Scientist: A tryptophan sits on one helix of this site, with glutamates nearby. The target is gluconate 2-dehydrogenase subunit 3 from Leeuwenhoekiella, possibly just one domain, and the binder is an 82-residue minibinder.

Target sequence: MIRVFGMVLLLMLTSCLTRDERISEFQEKLGLEKAQVLNDMVDHFENRLQVLYPKLELKDAYLQLLEDLEHQALDNTEMQFQWPEALLLKDINSGLQDDFYMQKFNSKTLNQEGVFFKAMRSQSYYDELIAEYFWVLEQTGRITPSQFASGMLRFDFDPNNFFHKRILVFQFSP

Starting binder: MEELIELIEKLLRLAEKYFGNNISGLRFLAYIFRHDLKRGDASKEEIEEFLRIILRILRNFDDDNEEVEEAIEEIEELLRRR

The predicted pose of the binder on its target:
């Protein structure tokens, strides 16, 4: 009886998590070292957005990126985001890269059982964009930049959303 | 082309109508499928892939819905012609 009541109470609490509690839960599930590497990747990504759109506020730069991706208005160099070697090593050494992809012979494929995907999917209850994007990604194995942008714009990508930023960083990850 | 766009619009209406029943991925997939069709870049293989994924979503939804069953039959016919 007490264990069942405690489990029900715990489920009720997870149904009502605040934004900060959702972020904390995500970072704990991902692993704090990997979460820090991902934070560093977001910081670099945002620096590159400011280089790409120097006259736009950061939130407008995110949305302009999606518009330009949908219209295929960026070349391959502009879409690589020039990840620094030190950050690429952190991505590999922390194991975050292995949570994104697994090596299968001649190519990388999604590591759908990786901790990153599990941590992001735990947020699907709170956010329809997360639920829809990861479900489609899992079925297709890949989403092109223009397809990604089209979907994100129709699901009201939020430049201030902690999780939406990390979806975008993952889409352009090395 | 217009036949596929009409199907996509039907699928978007179904997703909205049955929103709480978790046709997860149907709306996002429909948006990217429509995007590829409007650009004219969707290959025969890509169209078939989209249709098969949509069919899998609809078959898992419910056997009791006539609108969903009609959409399933329409997609099956499209796949037979290709």
């Amino acid at each position: 009886m007490i264990r069942v009541f405690g489990m029900v109470l715990l489920l009720m609490l997870t149904s009502c998590l605040t934004r900060d509690e959702r972020i904390s839960e995500f970072q704990e599930k991902l692993g704090l070292e990997k979460a820090q590497v991902l934070n560093d990747m977001v910081d670099h990504f945002e620096n590159r957005l400011q280089v790409l759109y120097p006259k736009l506020e950061l939130k407008d730069a995110y949305l302009q990126l999606l518009e330009d991706l949908e219209h295929q208005a960026l070349d391959n160099t502009e879409m690589q985001f020039q990840w620094p070697e030190a950050l690429l090593l952190k991505d590999i050494n922390s194991g975050l890269q292995d949570d994104f992809y697994m090596q299968k012979f001649n190519s990388k494929t999604l590591n759908q059982e990786g901790v990153f995907f599990k941590a992001m999917r735990s947020q699907s209850y709170y956010d329809e964009l997360i639920a829809e994007y990861f479900w489609v990604l899992e079925q297709t194995g890949r989403i092109t930049p223009s397809q990604f942008a089209s979907g994100m714009l129709r699901f009201d990508f939020d430049p201030n959303n902690f999780f939406h930023k990390r979806i975008l960083v993952f889409q352009f990850s090395p | 082309m217009e036949e596929l766009i009409e199907l996509i619009e039907k699928l978007l209406r179904l997703a909205e109508k049955y929103f709480g029943n978790n046709i997860s991925g149907l709306r996002f997939l429909a948006y990217i499928f429509r995007h590829d069709l409007k650009r004219g870049d969707a290959s025969k293989e890509e169209i078939e892939e989209f249709l098969r994924i949509i069919l899998r979503i609809l078959r898992n939804f419910d056997d009791d819905n006539e609108e969903v069953e009609e959409a399933i039959e329409e997609i099956e016919e499209l796949l037979r012609r290709r």

Colleague: That tryptophan is the target's W135, which the binder meets with its loop residue S24 and its third helix. The binder's second helix lies across a neighbouring, mostly helical surface. All structures here are computed, and the binding outcomes are predictions from those models rather than measurements. Each trial changes the template, meaning the best design so far.

Scientist: How would you characterise the impact of R27->Q + E49->F on the bound state?

Colleague: Its predicted stability is about the same, so the template stays. In the binder's second helix, R27 forms a salt bridge with the target's E128 and a backbone hydrogen bond to E132. Q27 keeps only the contact with target F155. Meanwhile F49, in the third helix, rests against target T140, which E49 only grazes. A gain may offset a loss, or neither may matter much.

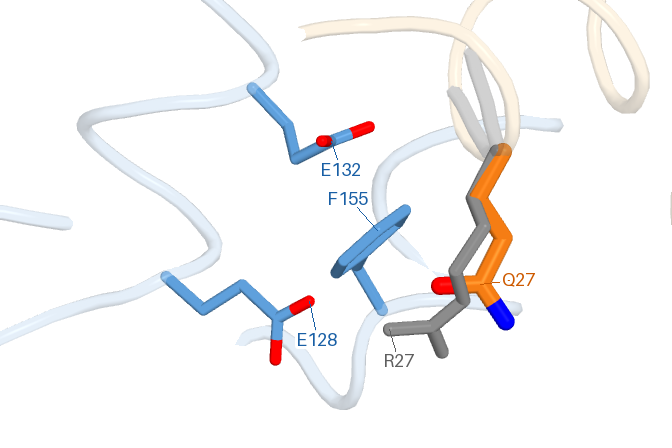
R27->Q near the target's E128, E132 and F155, with the old side chain gray, the new one orange and target residues blue. Only one of the repeated predictions is pictured each time, with dashes for its possible hydrogen bonds; the text follows the consensus of the predictions, so the two can differ.

Scientist: How does binding shift, if at all, with L29->V?

Colleague: The prediction shifts downward. The binder's L29 lies against the target's V136, which the shorter valine hardly reaches. The backbone hydrogen bond from binder R27 to target E132 also disappears, so leucine may help seat this end of the helix.

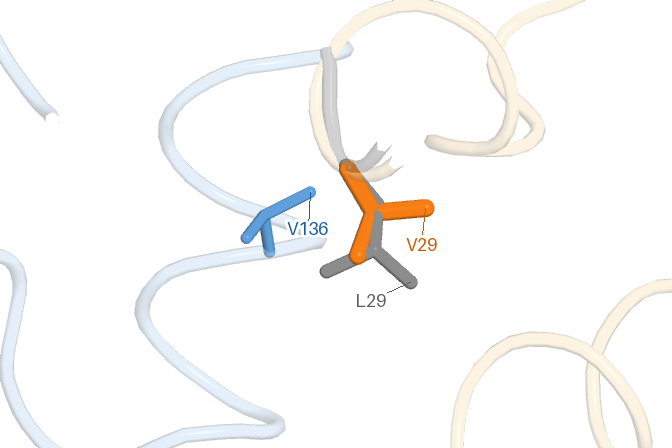
L29->V beside the target's V136.

Scientist: How would S24->G + E49->Q change engagement with the target?

Colleague: It weakens predicted engagement. The binder's S24 rests on target W135, whereas glycine only brushes W135 and E132. Q49 stays as marginal at target T140 as the glutamate is. Lost packing and a more flexible loop are plausible causes, though the two changes aren't separated.

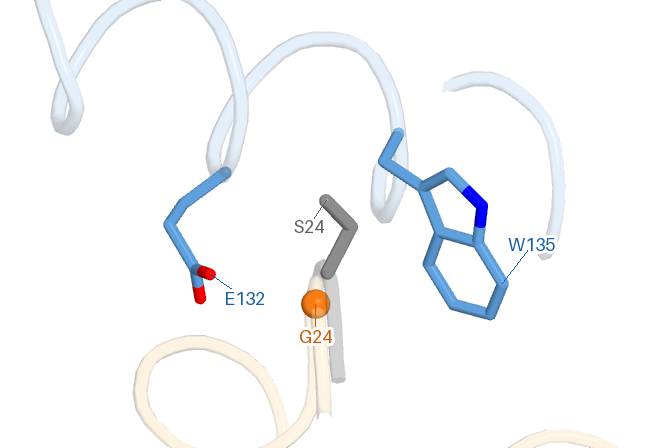
S24->G beside the target's E132 and W135.

Scientist: Judge I32->S + H35->R: does binding drop?

Colleague: Yes, predicted binding drops sharply. In the template's second helix, I32 sits against target Q147, while H35 fits among target E70, S146, Q147 and S150 and hydrogen-bonds to S146. The variant has no reliable bound arrangement, so its contacts are unknown. Serine offers less nonpolar surface and arginine is much longer than histidine, so either could spoil the fit.

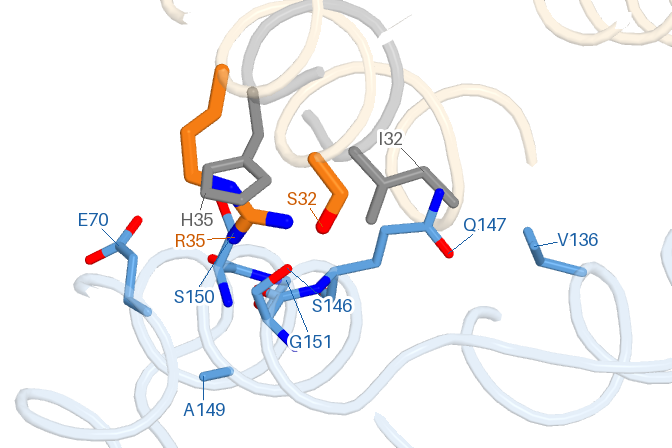
I32->S + H35->R laid onto the earlier design's pose, near target residues including E70, S146, Q147 and S150.

Scientist: Would F28->Y strengthen the binder's grip?

Colleague: No, the modelled grip weakens. The binder's F28 nestles among the target's E132, Y133, V136, G151, M152 and F155, with its backbone hydrogen-bonded to E132. Tyrosine keeps all that and adds a hydrogen bond to the backbone of target F148. Perhaps that bond fails to repay the cost of taking a hydroxyl out of water and fitting it into a largely nonpolar pocket.

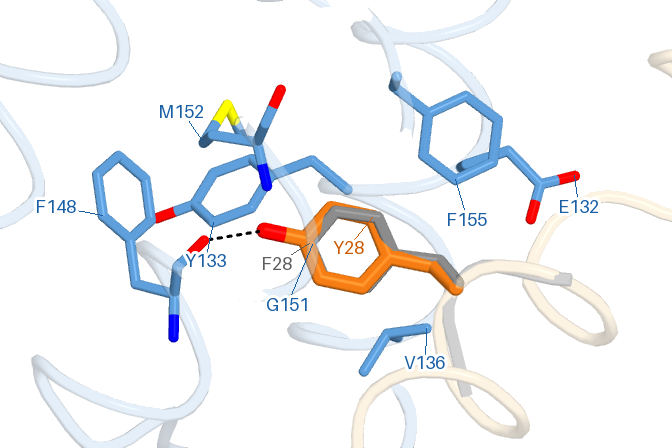
F28->Y among target residues including Y133, V136, F148, M152 and F155.

Scientist: Evaluate F28->I: better binder, worse binder, or equivalent?

Colleague: A much worse binder in the prediction, with no trustworthy placement on the target. Isoleucine is hydrophobic too, but short and branched, and probably can't fill the space that the flat ring occupies. Together with the tyrosine result, this suggests the pocket selects for both shape and nonpolar character.

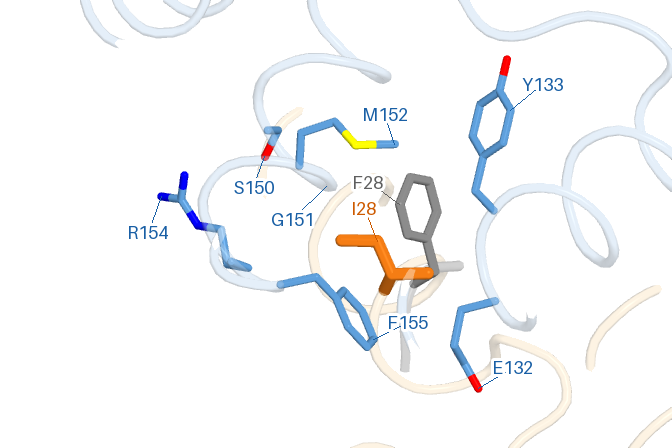
F28->I laid onto the earlier design's pose, near target residues including Y133, G151, M152 and F155.

Scientist: What does I32->Y + R39->N do to the bound state?

Colleague: It is predicted to be severely destabilised, and the model can't place the binder with confidence. The changes replace I32, which lies on target Q147, and R39, which touches and hydrogen-bonds to target Q72. A bulky ring might crowd the interface, and asparagine might fall short of Q72, but I can't divide the blame.

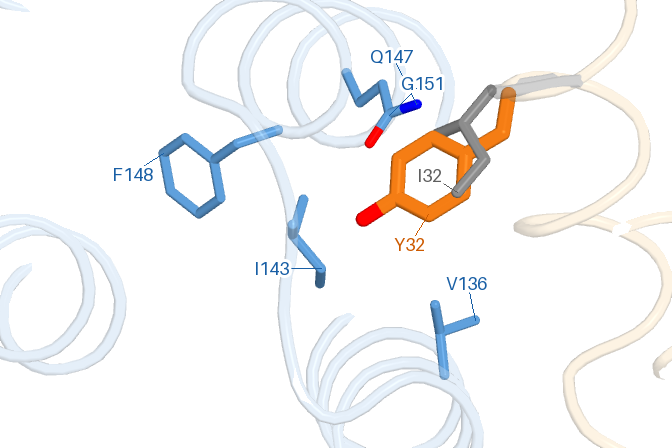
I32->Y near the target's V136, I143, Q147, F148 and G151.

Scientist: Which way, if any, does binding shift with F28->I + R34->Q?

Colleague: Steeply downward in the prediction, again without a dependable bound arrangement. The binder's R34 is close to the target's R154, so a neutral glutamine could ease repulsion between positive charges. But F28->I alone already causes a large loss. R34->Q doesn't rescue it, and its own effect remains unknown.

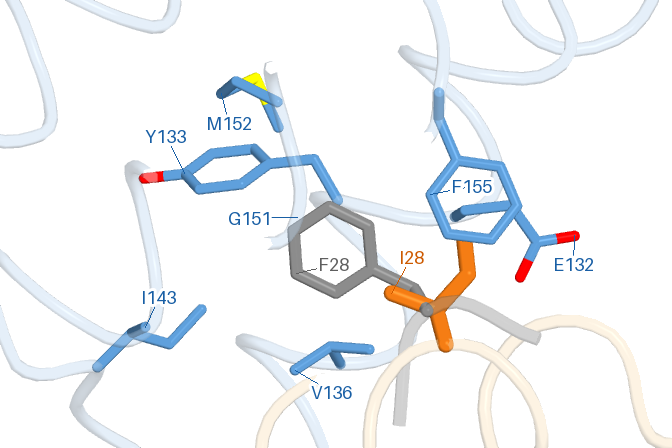
F28->I near target residues including Y133, V136, M152 and F155.

Scientist: How would Y31->T affect engagement?

Colleague: Computed engagement weakens. Y31, in the binder's second helix, lies against the target's R154 and F155. Threonine keeps the R154 contact but loses F155. A broad aromatic ring seems better suited to spanning an arginine and a phenylalanine than a small, branched side chain.

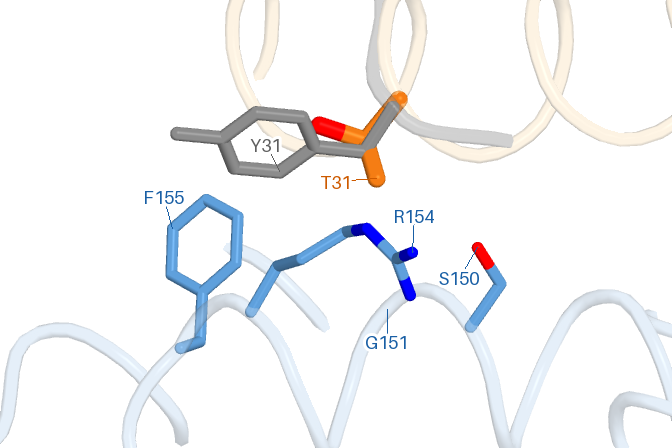
Y31->T near the target's S150, G151, R154 and F155.

Scientist: Judge G20->S + D41->Q: does binding drop?

Colleague: No, predicted binding climbs, and this variant becomes the template. Both positions are in binder loops, and neither starts with a lasting target contact. Q41 now hydrogen-bonds to the target's Q72, plausibly because glutamine reaches further than aspartate and can both donate and accept. S20 still has no consistent contact, but could influence its loop's shape, so the credit belongs to the pair.

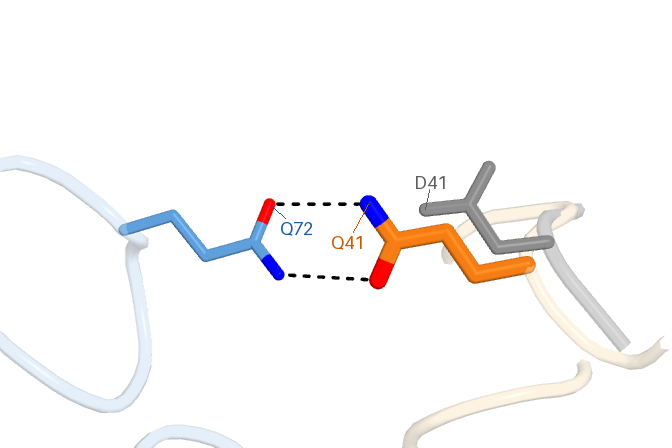
D41->Q beside the target's Q72.

Scientist: Would L29->Y tighten the grip?

Colleague: No, the predicted grip is far weaker. Tyrosine keeps leucine's contact with target V136 and also reaches T140. However, hydrogen bonds vanish elsewhere: from the backbone of binder R27 to target E132, and from binder E46 to target Q147, a bond the current template has. The ring may push the binder out of position. With valine also losing, leucine looks well sized for this space.

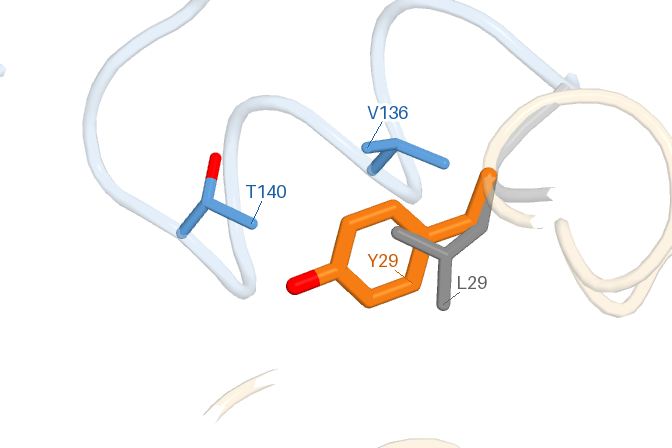
L29->Y beside the target's V136 and T140.

Scientist: Evaluate R27->I + E49->L: better, worse, or equivalent?

Colleague: Worse, as modelled. Binder I27 still touches target F155, but the salt bridge to E128 and backbone bond to E132 are gone, and L49 finds no lasting partner. R27->Q + E49->F loses the same bonds yet holds level, so that loss isn't the whole explanation. Phenylalanine may compensate where leucine can't, or the branched isoleucine may suit this spot less than glutamine.

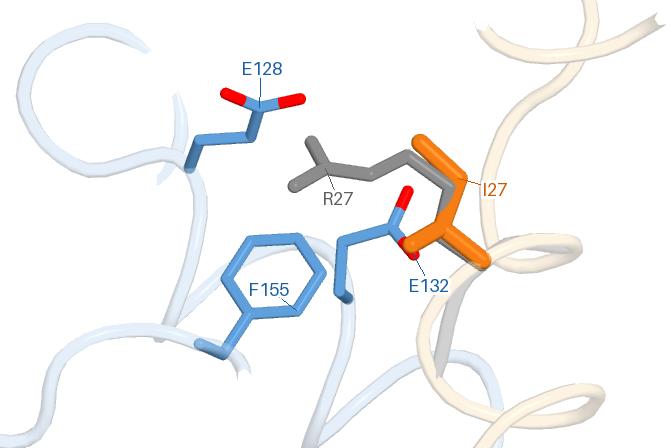
R27->I near the target's E128, E132 and F155.

Scientist: How would you characterise the bound state with G25->R + I32->E?

Colleague: Greatly destabilised in the prediction, with no credible placement of the binder. G25, in a binder loop, hydrogen-bonds through its backbone to target E132, and that close approach may leave little room for arginine. Glutamate puts a charge where I32 offers nonpolar packing against target Q147. Every replacement of I32 so far accompanies a large loss, but always alongside another change.

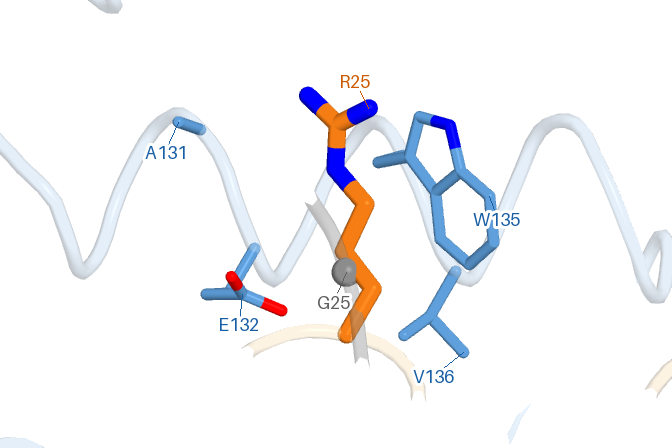
G25->R near the target's A131, E132, W135 and V136.

Scientist: Does binding shift with Y31->H?

Colleague: It is predicted to shift downward. Like tyrosine, the binder's H31 touches both R154 and F155 on the target, so the contacts don't explain the loss. Its smaller, more polar ring may cover them less well, which would fit the threonine result.

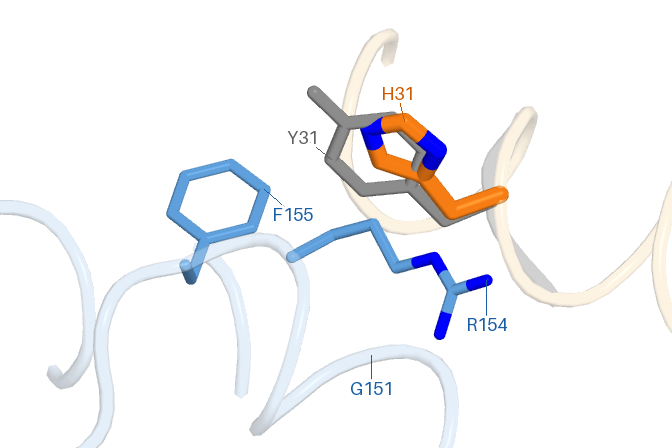
Y31->H near the target's G151, R154 and F155.

Scientist: How would M1->S change engagement?

Colleague: It strengthens predicted engagement, and the variant becomes the template. This is the binder's first residue, and neither methionine nor serine has a sustained target contact, so the interface offers no explanation. Serine can cap the start of a helix, but that reason is only a guess.

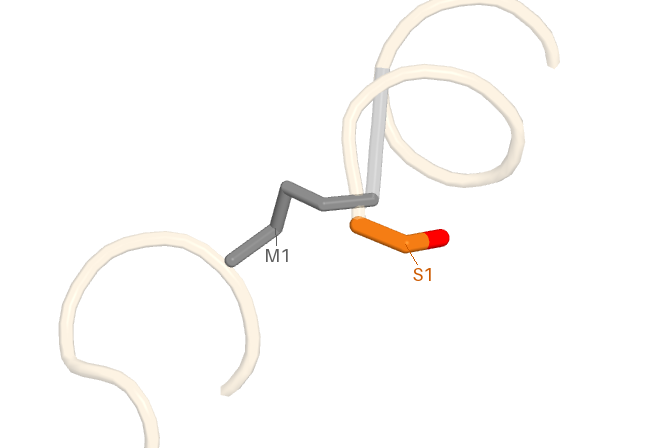
M1->S, with no target residue close enough to be drawn.

Scientist: Judge Y31->H on this template: does binding drop?

Colleague: Yes, predicted binding drops here too, and the template stays. Histidine again keeps the contacts with target R154 and F155. Seeing the loss on both templates supports a preference for tyrosine.

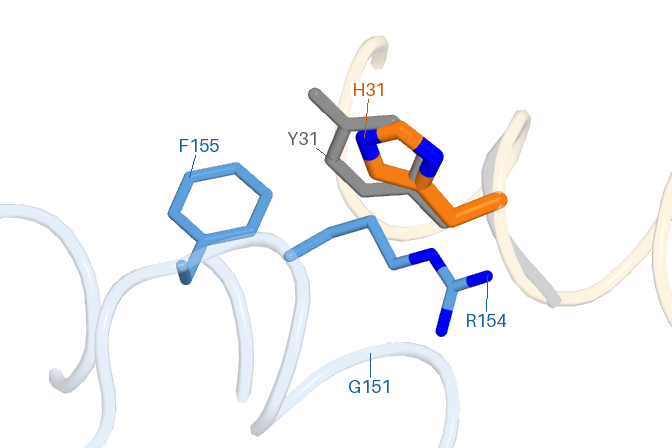
Y31->H on the updated template, near the target's G151, R154 and F155.

Scientist: Which design is best overall?

Colleague: The one carrying M1->S + G20->S + D41->Q. It is predicted to bind far better than the starting design, and its interface is modelled with confidence.

Final binder: SEELIELIEKLLRLAEKYFSNNISGLRFLAYIFRHDLKRGQASKEEIEEFLRIILRILRNFDDDNEEVEEAIEEIEELLRRR

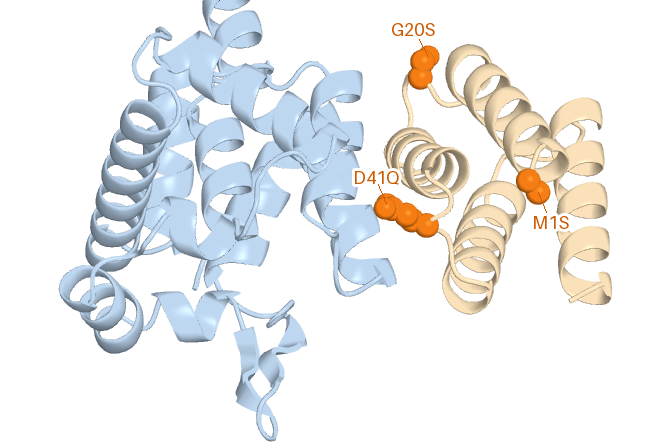
The whole final complex, with the target pale blue, the binder pale orange and side chains that differ from the start as orange spheres.

Scientist: So what does this target want from a binder?

Colleague: The predictions favor keeping the binder's second helix as it starts out. That means phenylalanine at 28 in the pocket lined by target Y133, V136, M152 and F155, leucine at 29 against V136, and tyrosine at 31 across R154 and F155. Changing any of these alone lowers predicted binding, even when a contact is added.

With less certainty, since they change only in pairs, the predictions favor keeping the binder's S24, G25, I32, H35 and R39, the last now meeting target H71. R27 pairs with target E128, though it seems replaceable in some contexts. Binder D36 and E46 hydrogen-bond to target Q147, I53 and I57 cover W135, and R56 bonds to Q139, but no trial tests those positions.

The predicted gains come from the periphery: glutamine at 41 reaching target Q72, paired with serine at 20, and serine at 1. What the predictions advise against is shrinking, enlarging or adding polarity to the closely fitted side chains at 28, 29 and 31.